# Side-chain replacements in a minibinder against a bacterial HU family DNA-binding protein

Target, an HU family DNA-binding protein: MKKIRKAIRPKNTRTNSYTQSEFVENIRQFCGLSKRSEAKELCEDISAFIKDSLRRGYRIPLLGLGKMYVRKTKARMGRNPATGEPIQIPARKRVRFSPAKALKEAVL

Starting minibinder, 92 residues: PKYKKALSYLAEDMYYDIKEEVEENAEEEDDIDSIFDEDFEEFVEKIKKFMKEYPEFFGEEGIKYTEKFLKNEKEYAEKLKEKYKEEFRKRQ

In silico complex, binder last:
């Protein structure tokens, strides 16, 4: 039942960062896919789904990792901190990831 | 000195945005933690960038003041975070 799949470590040891290609190959192995092109397409489709959903204002659960959503702030008046003069602060949208408690505890 | 008001304006912007995001987006208490922690980190980075770009605006006294200011603001932000969590619980 518990089969531990061996992850491929990132080649960049200075930053310990996976490349996109390395990530996709790990997904292929972990998910048991036969072709790397199949794994790449799956990753791209998931990315497209998430991107489109966030654009539409939907909140995305990332199973045990947390959730993603778009935060919105309304336009308002503020002040230039260097001069103190009133300025218009435009409405903003930013993507936010809210980590689940389980994820935060797992990386302690 | 002008750096004191500048720091106050930046803090006001942060707290305004936090309040608005908590009201619009928090679905659980963990969301309030995430909002405060990320926005406070961004606030600190804005201030560090401001000091790096305008060192004479702050000077040695301004840098010392800013370090103390950020420590005090962190304490205040943590208290405000707990207040928002308490208010969130009452609405459940």
């Amino acid at each position: 039942m518990k089969k531990i799949r061996k992850a491929i470590r990132p080649k960049n040891t200075r930053t310990n960062s996976y490349t996109q290609s390395e990530f996709v190959e790990n997904i292929r192995q972990f998910c048991g896919l036969s072709k790397r092109s199949e794994a790449k397409e799956l990753c791209e489709d998931i990315s497209a789904f998430i991107k489109d959903s966030l654009r539409r204002g939907y909140r995305i659960p990332l199973l045990g990792l947390g959730k993603m959503y778009v935060r919105k702030t309304k336009a308002r008046m503020g002040r230039n901190p260097a001069t103190g003069e009133p300025i218009q602060i435009p409405a903003r949208k930013r993507v936010r990831f809210s980590p689940a408690k389980a994820l935060k505890e797992a990386v302690l | 000195p002008k750096y004191k008001k500048a720091l106050s304006y930046l803090a006001e912007d942060m707290y305004y945005d936090i309040k608005e995001e908590v009201e619009e987006n928090a679905e659980e208490e963990d969301d309030i933690d995430s909002i405060f922690d990320e926005d406070f980190e961004e606030f600190v980075e804005k201030i560090k960038k401001f000091m790096k770009e305008y060192p004479e605006f702050f000077g040695e006294e301004g840098i010392k003041y800013t370090e103390k200011f950020l420590k005090n603001e962190k304490e205040y932000a943590e208290k405000l975070k707990e207040k928002y969590k308490e208010e969130f619980r009452k609405r459940q």

The site is largely made of strands and is strongly basic, with target Arg59, Lys67, Arg71, Arg76 and Arg96 meeting acidic side chains from two binder helices and the loop between them. Target Pro81 and Ala82 form a nonpolar patch on a loop, against which binder Ala6, Tyr9, Leu10, Phe50 and Phe57 gather.

All structures and binding outcomes here come from computed models of the complex, and none is measured. The starting design serves as the first lead.

## Trial 1: tyrosine 9 to tryptophan

For this variant, predicted binding to the target is about unchanged. Binder Tyr9, on the first helix, rests against target Arg79, Pro81 and Gly84, while tryptophan keeps only Arg79 and Gly84. The larger ring seems to offer no advantage, and Tyr9 stays.

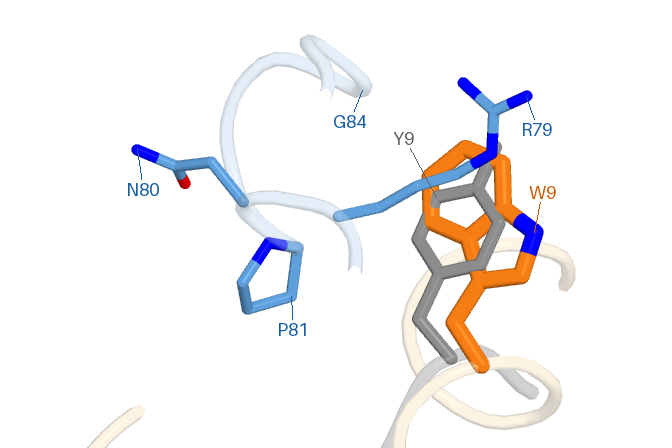
Binder tyrosine 9 to tryptophan, with the old side chain gray, the new one orange, and target Arg79, Asn80, Pro81 and Gly84 blue. Throughout, dashed lines are the polar contacts of just the one model drawn; the text follows the consensus of the predictions, so the two can differ.

## Trial 2: leucine 10 to lysine, aspartate 39 to asparagine, phenylalanine 57 to tyrosine

With these replacements, binding drops in the model. In the current lead, binder Leu10 touches target Pro81, binder Phe57 touches target Ala82, and binder Asp39 forms salt bridges with target Arg71 and Arg96. The variant cannot be placed reliably. Adding charge beside a nonpolar patch or removing it beside arginines could each be costly, but the effects are not separated. None is kept.

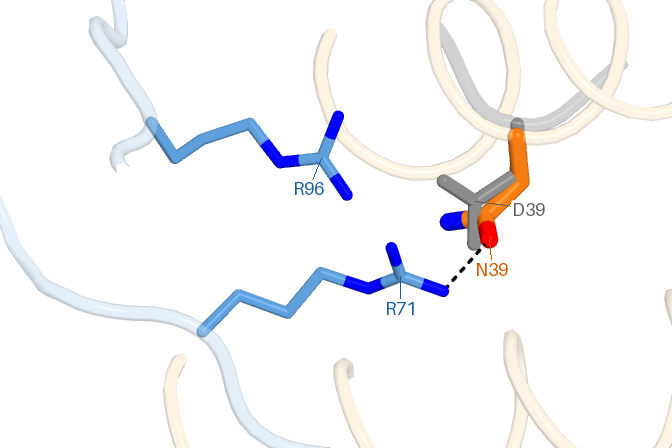
Binder aspartate 39 to asparagine, with target Arg71 and Arg96.

## Trial 3: alanine 6 to isoleucine, glutamate 27 to serine, glutamate 28 to leucine

These replacements are predicted to undermine the interaction severely. Binder Ala6 lies against target Pro81. In the binder's loop, Glu27 pairs with target Arg59 and Lys67, and Glu28 with that same lysine. No dependable arrangement emerges for the variant, so lost charge pairing and crowding by isoleucine remain only possible causes. The current lead stands.

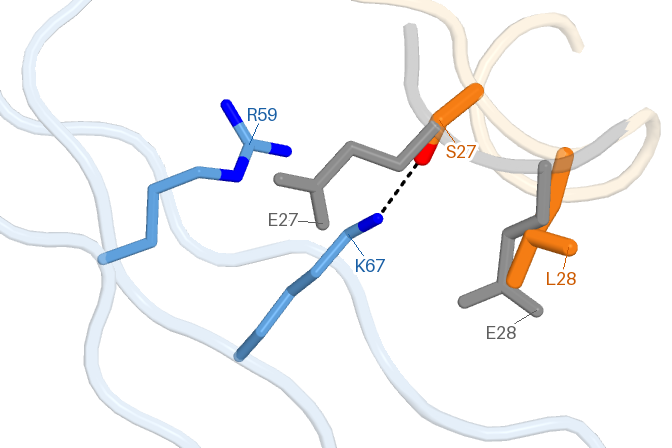
Binder glutamate 27 to serine and glutamate 28 to leucine, with target Arg59 and Lys67.

## Trial 4: phenylalanine 50 to leucine

For the leucine variant, binding is expected to deteriorate. Binder Phe50 reaches target Ala82 from the second helix, whereas leucine makes no lasting contact. Binder Ile35 also loses its contact with target Arg96. The smaller side chain probably falls short of the target loop, and Phe50 is retained.

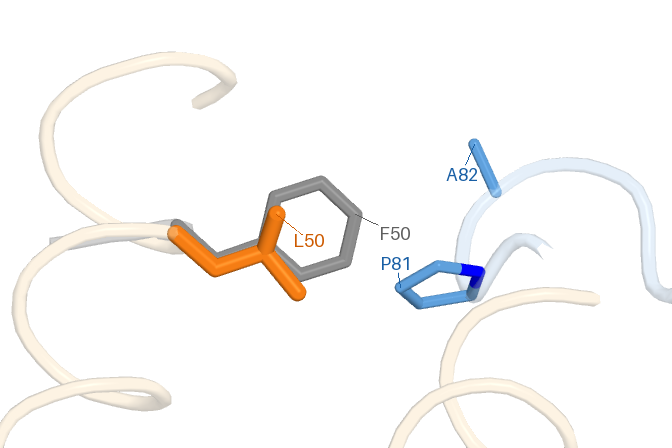
Binder phenylalanine 50 to leucine, with target Pro81 and Ala82.

## Trial 5: phenylalanine 57 to tryptophan

With tryptophan here, modelled binding rises. This binder loop position sits against target Ala82 both before and after, so no new partner explains the gain. The broader indole ring may cover the nonpolar patch more fully. The Trp57 design becomes the current lead.

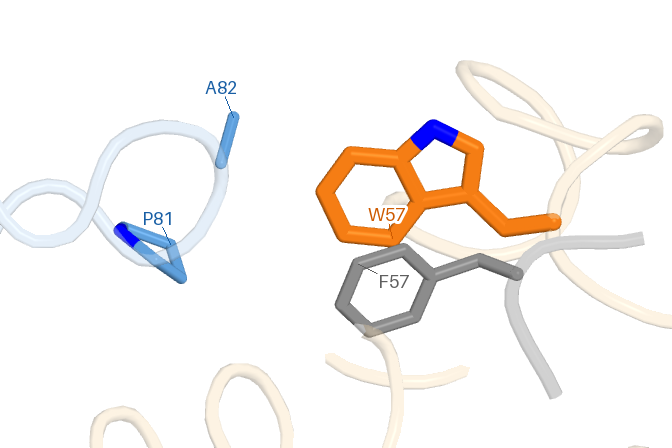
Binder phenylalanine 57 to tryptophan, with target Pro81 and Ala82.

## Trial 6: lysine 46 to leucine

This replacement greatly weakens the predicted interaction. Binder Lys46, on the second helix, lies near the like charge of target Arg92 in the starting design but has no stable target contact in the current lead. The model is unsure where the leucine variant sits, and the contacts do not explain the loss. Lys46 stays.

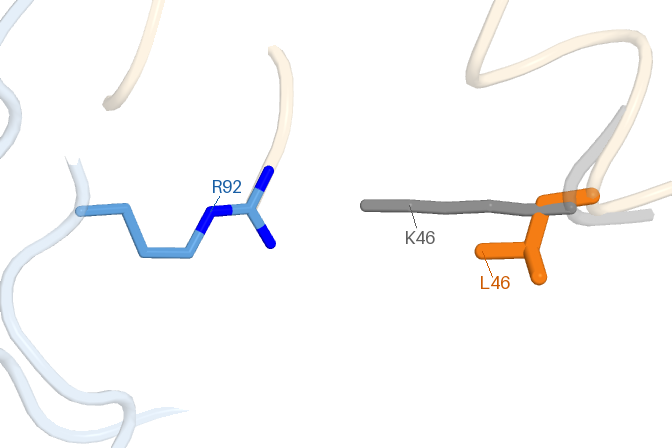
Binder lysine 46 to leucine, laid onto the earlier design's pose, with target Arg92.

## Trial 7: tyrosine 9 to tryptophan

For this variant, now alongside binder Trp57, predicted binding remains about the same. Both rings contact target Arg79, Pro81 and Gly84. Either aromatic residue appears adequate for this surface, and the current lead keeps tyrosine.

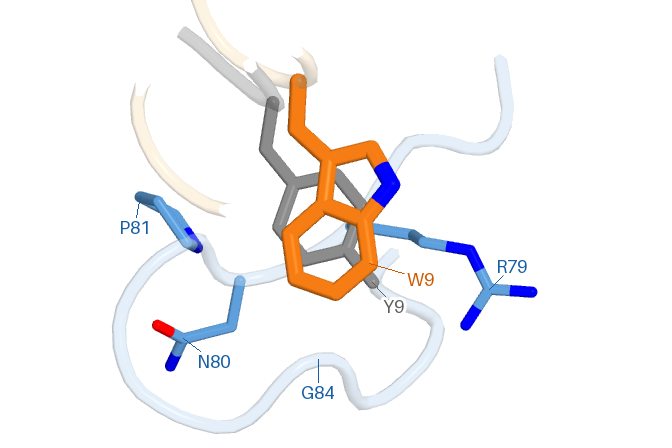
Binder tyrosine 9 to tryptophan, with target Arg79, Asn80, Pro81 and Gly84.

## Trial 8: asparagine 25 to tyrosine

With tyrosine at this end of the first helix, binding holds roughly steady in the model. Binder Asn25 touches target Tyr69 and makes a backbone hydrogen bond to target Arg59. Tyrosine preserves both, lies against target Arg59 and Arg71, and hydrogen-bonds to the backbone of target Lys72. The added contacts bring no clear benefit, and the replacement is not adopted.

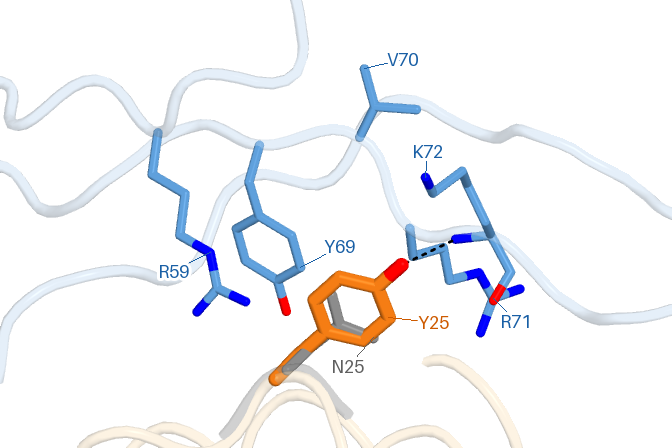
Binder asparagine 25 to tyrosine, with target Arg59, Tyr69, Arg71 and Lys72.

## Trial 9: glutamate 38 to tyrosine

This replacement is predicted to reinforce the interaction. Binder Glu38, on the second helix, lies against target Arg96 and forms a salt bridge with it. Tyrosine gives up the charge pair, keeps the packing and adds a hydrogen bond to the backbone of target Phe97. Aromatic rings sit well against arginine, which together with the new bond plausibly outweighs the lost charge. Tyr38 joins Trp57 in the current lead.

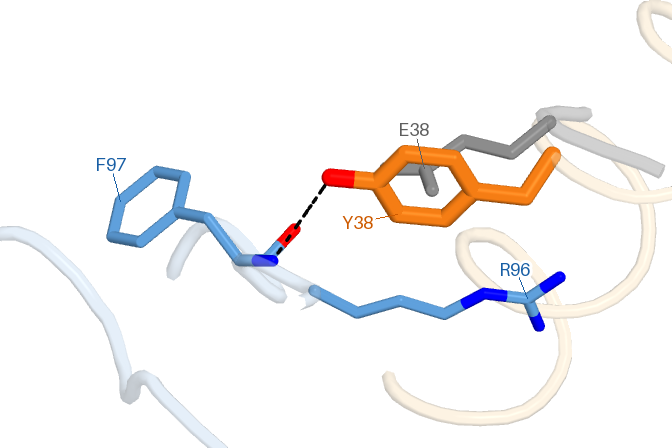
Binder glutamate 38 to tyrosine, with target Arg96 and Phe97.

## Trial 10: asparagine 25 to tyrosine

For this variant, now alongside binder Tyr38, predicted binding deteriorates sharply. Binder Asn25 hydrogen-bonds to target Arg59 and rests on target Tyr69, but tyrosine only grazes target Tyr69 and Ser98. The binder shifts, gaining salt bridges through its Glu28 and Glu29 while its Asp17 and Glu21 lose hydrogen bonds to target Arg71 and Tyr69, respectively. The same replacement is neutral in trial 8, so its effect evidently depends on the surrounding sequence. Asn25 stays.

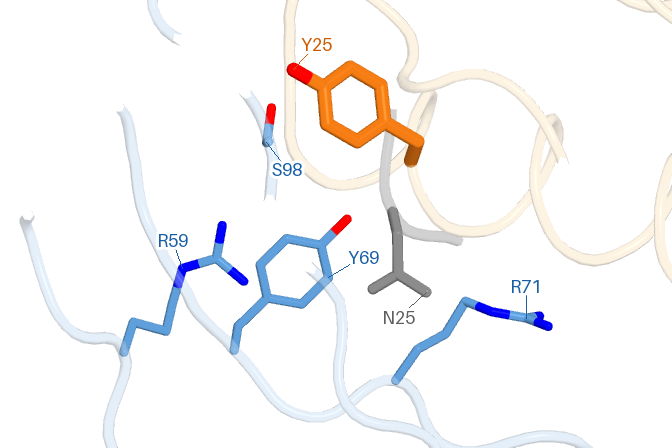
Binder asparagine 25 to tyrosine, with target Arg59, Tyr69, Arg71 and Ser98.

## Trial 11: glutamate 21 to aspartate, asparagine 25 to tyrosine, aspartate 30 to glutamine

With this combination, modelled binding drops steeply. The shorter acid at binder position 21 keeps target Arg71 but loses the hydrogen bond to target Tyr69 and the salt bridge to target Arg96. Binder Tyr25 leaves target Arg59 and sits at target Tyr69 and Ser98. Binder Asp30 only brushes the target, and glutamine finds no regular partner. The binder shifts here too, which may underlie the loss, and the current lead is unchanged.

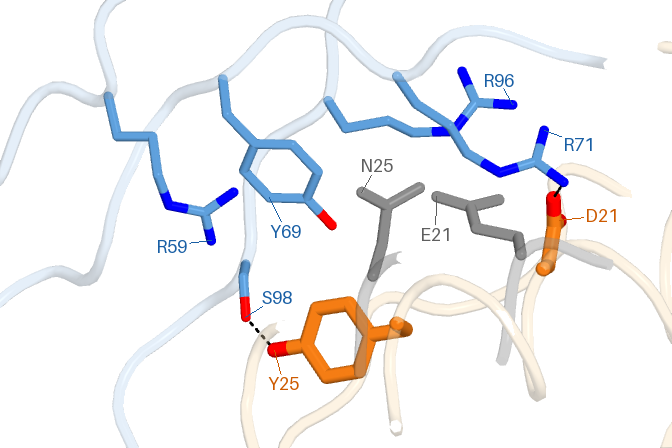
Binder asparagine 25 to tyrosine and glutamate 21 to aspartate, with target Arg59, Tyr69, Arg71, Arg96 and Ser98.

## Trial 12: glutamate 20 to glutamine, glutamate 21 to aspartate, asparagine 25 to tyrosine

Together these replacements strengthen the computed interaction. Binder Tyr25 lies against target Arg59, Tyr69 and Arg71 and hydrogen-bonds to the backbone of target Lys72. Binder Asp21 loses the bond to target Tyr69 but holds the salt bridges to target Arg71 and Arg96. Binder Gln20 gives up a marginal contact with target Lys74. Elsewhere, binder Asp17 and Glu24 gain salt bridges to target Arg71 and Arg59, respectively, while binder Glu28 loses its own to target Lys67.

This design differs from that of trial 11 only at binder positions 20 and 30, which suggests that peripheral residues influence how the tyrosine settles. No single replacement can take the credit, and all three enter the current lead.

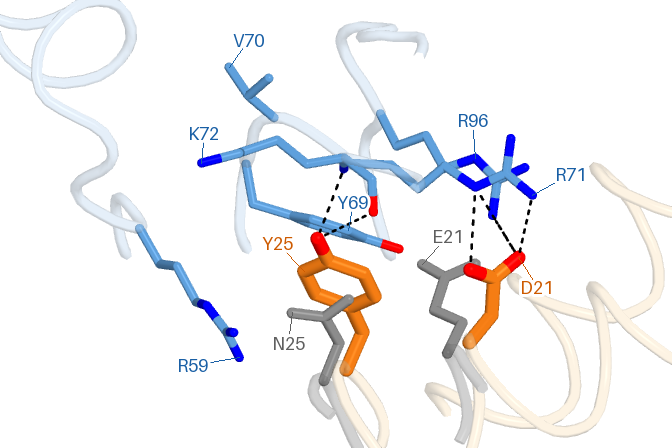
Binder asparagine 25 to tyrosine and glutamate 21 to aspartate, with target Arg59, Tyr69, Arg71, Lys72 and Arg96.

## Trial 13: phenylalanine 50 to tyrosine

For the tyrosine variant, binding is expected to deteriorate greatly. Both rings touch target Pro81 and Ala82, so the contacts do not account for the difference. One possibility is that the hydroxyl is buried in nonpolar surroundings without a hydrogen-bond partner. Binder Phe50 stays.

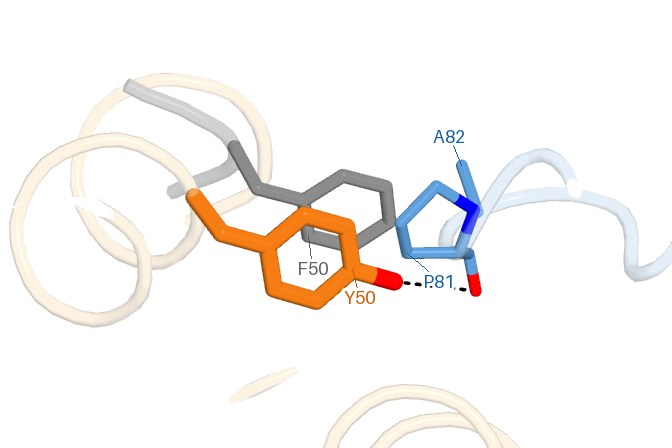
Binder phenylalanine 50 to tyrosine, with target Pro81 and Ala82.

## Trial 14: aspartate 17 to asparagine, aspartate 31 to serine, aspartate 39 to glutamate

With these replacements, binding falls in the model. Binder position 17 trades salt bridges with target Arg71 and Arg76 for a hydrogen bond to Arg76. Binder position 31 loses its salt bridge to target Lys67 and its hydrogen bond to target Ser98. Binder Glu39 pairs with target Arg71 and Arg96 just as aspartate does. Removing charge from a basic site is a likely cause, though it is not isolated. None is carried forward.

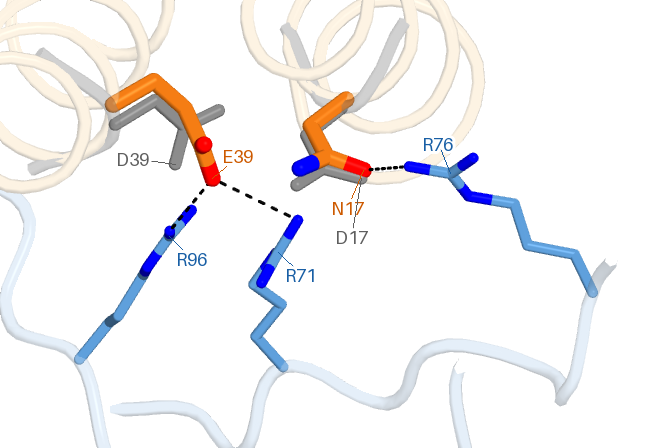
Binder aspartate 39 to glutamate and aspartate 17 to asparagine, with target Arg71, Arg76 and Arg96.

## Trial 15: aspartate 30 to glutamate

This replacement leaves the predicted interaction essentially undisturbed. In the current lead, binder Asp30, early in the second helix, contacts target Lys101 and forms a salt bridge with target Lys104. Glutamate only skims these and nearby residues, which suggests that this particular bridge contributes little. Asp30 is retained.

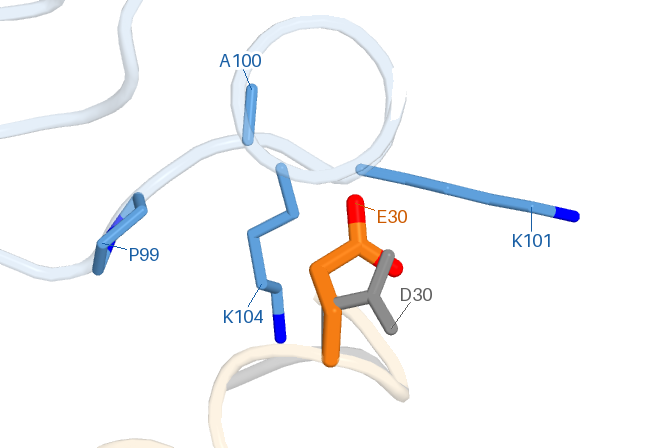
Binder aspartate 30 to glutamate, with target Pro99, Ala100, Lys101 and Lys104.

## Trial 16: tyrosine 16 to glutamine, tyrosine 25 to asparagine, tyrosine 38 to glutamate

For this variant, predicted binding is far poorer. Binder Gln16 keeps the contact with target Arg76 and adds a hydrogen bond. Binder Asn25 still reaches target Arg71 and Lys72 and makes a backbone bond to target Arg59, but loses the ring's packing against target Arg59 and Tyr69. Binder Glu38 regains the salt bridge with target Arg96 and loses the bond to target Phe97. Polar contacts seem not to make up for the combined loss of aromatic surface, though binder Asp17 and Glu24 also lose salt bridges. All three tyrosines stay.

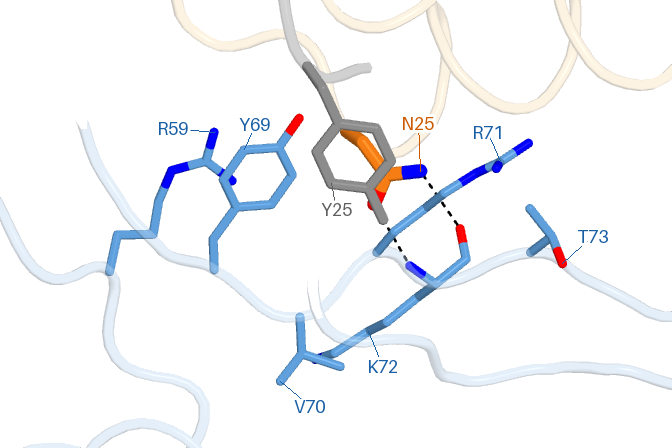
Binder tyrosine 25 to asparagine, with target Arg59, Tyr69, Arg71 and Lys72.

## Trial 17: tyrosine 38 to histidine, aspartate 39 to glutamate, glutamate 42 to aspartate

With these second-helix replacements, computed binding drops sharply. Binder His38 stays against target Arg96 but lacks the bond to the backbone of target Phe97. Binder Glu39 preserves the existing salt bridges, while binder Asp42 pairs with target Arg94 in place of Arg71 and Arg92. Binder Glu24 and Asp30 lose salt bridges too. Shorter reach at positions 38 and 42 may be responsible, but neither is tested alone. The current lead stands.

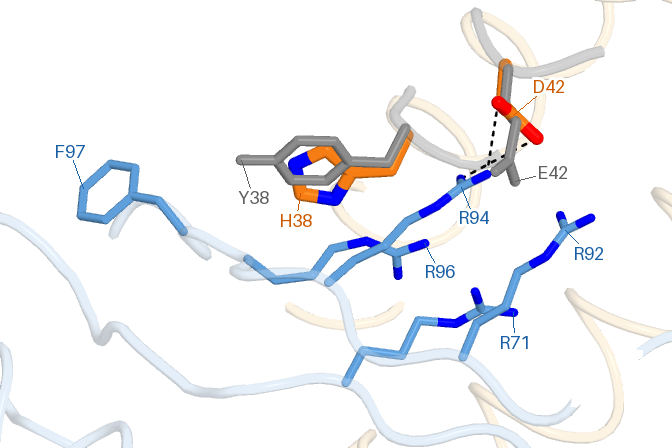
Binder glutamate 42 to aspartate and tyrosine 38 to histidine, with target Arg71, Arg92, Arg94, Arg96 and Phe97.

## The resulting design

The best design overall comes from trial 12: PKYKKALSYLAEDMYYDIKQDVEEYAEEEDDIDSIFDYDFEEFVEKIKKFMKEYPEWFGEEGIKYTEKFLKNEKEYAEKLKEKYKEEFRKRQ

It carries glutamate 20 to glutamine, glutamate 21 to aspartate, asparagine 25 to tyrosine, glutamate 38 to tyrosine and phenylalanine 57 to tryptophan. Its predicted binding is far better than that of the starting design, and its interface is modelled with confidence.

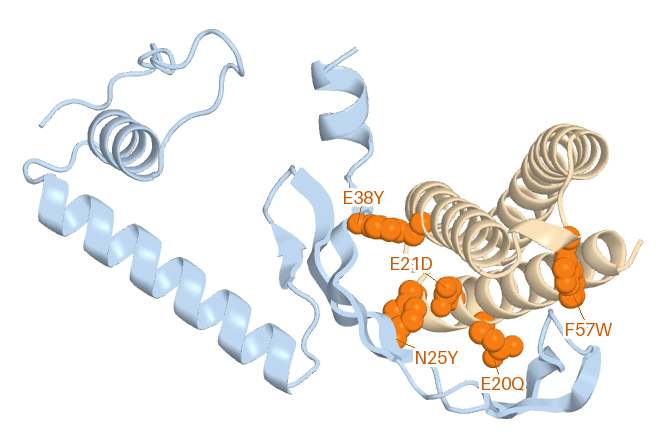
The whole final complex, with the target pale blue, the binder pale orange, and side chains that differ from the start as orange spheres.

## What this target wants from a binder

The predictions favor acidic side chains facing the basic surface. Binder Asp17, Asp21, Asp39 and Glu42 surround target Arg71 and between them reach target Arg76, Arg92 and Arg96, while binder Glu24, Glu27 and Asp31 serve target Arg59 and Lys67. Combinations that neutralize acids in this network fare worse.

Among these charges, the models favor tyrosines that can lie against an arginine and hydrogen-bond to the target backbone. Binder Tyr38 helps as a single replacement. Binder Tyr25 is part of a gain only alongside Gln20 and Asp21, and is neutral or strongly unfavorable when introduced alone.

At target Pro81 and Ala82, the preference is for large, mostly nonpolar rings: tryptophan at binder position 57, phenylalanine at 50, and either tyrosine or tryptophan at 9. The predictions argue against leucine or tyrosine at binder position 50, leucine at 46, removing the tyrosines at 16, 25 and 38 together, and combining His38 with Glu39 and Asp42.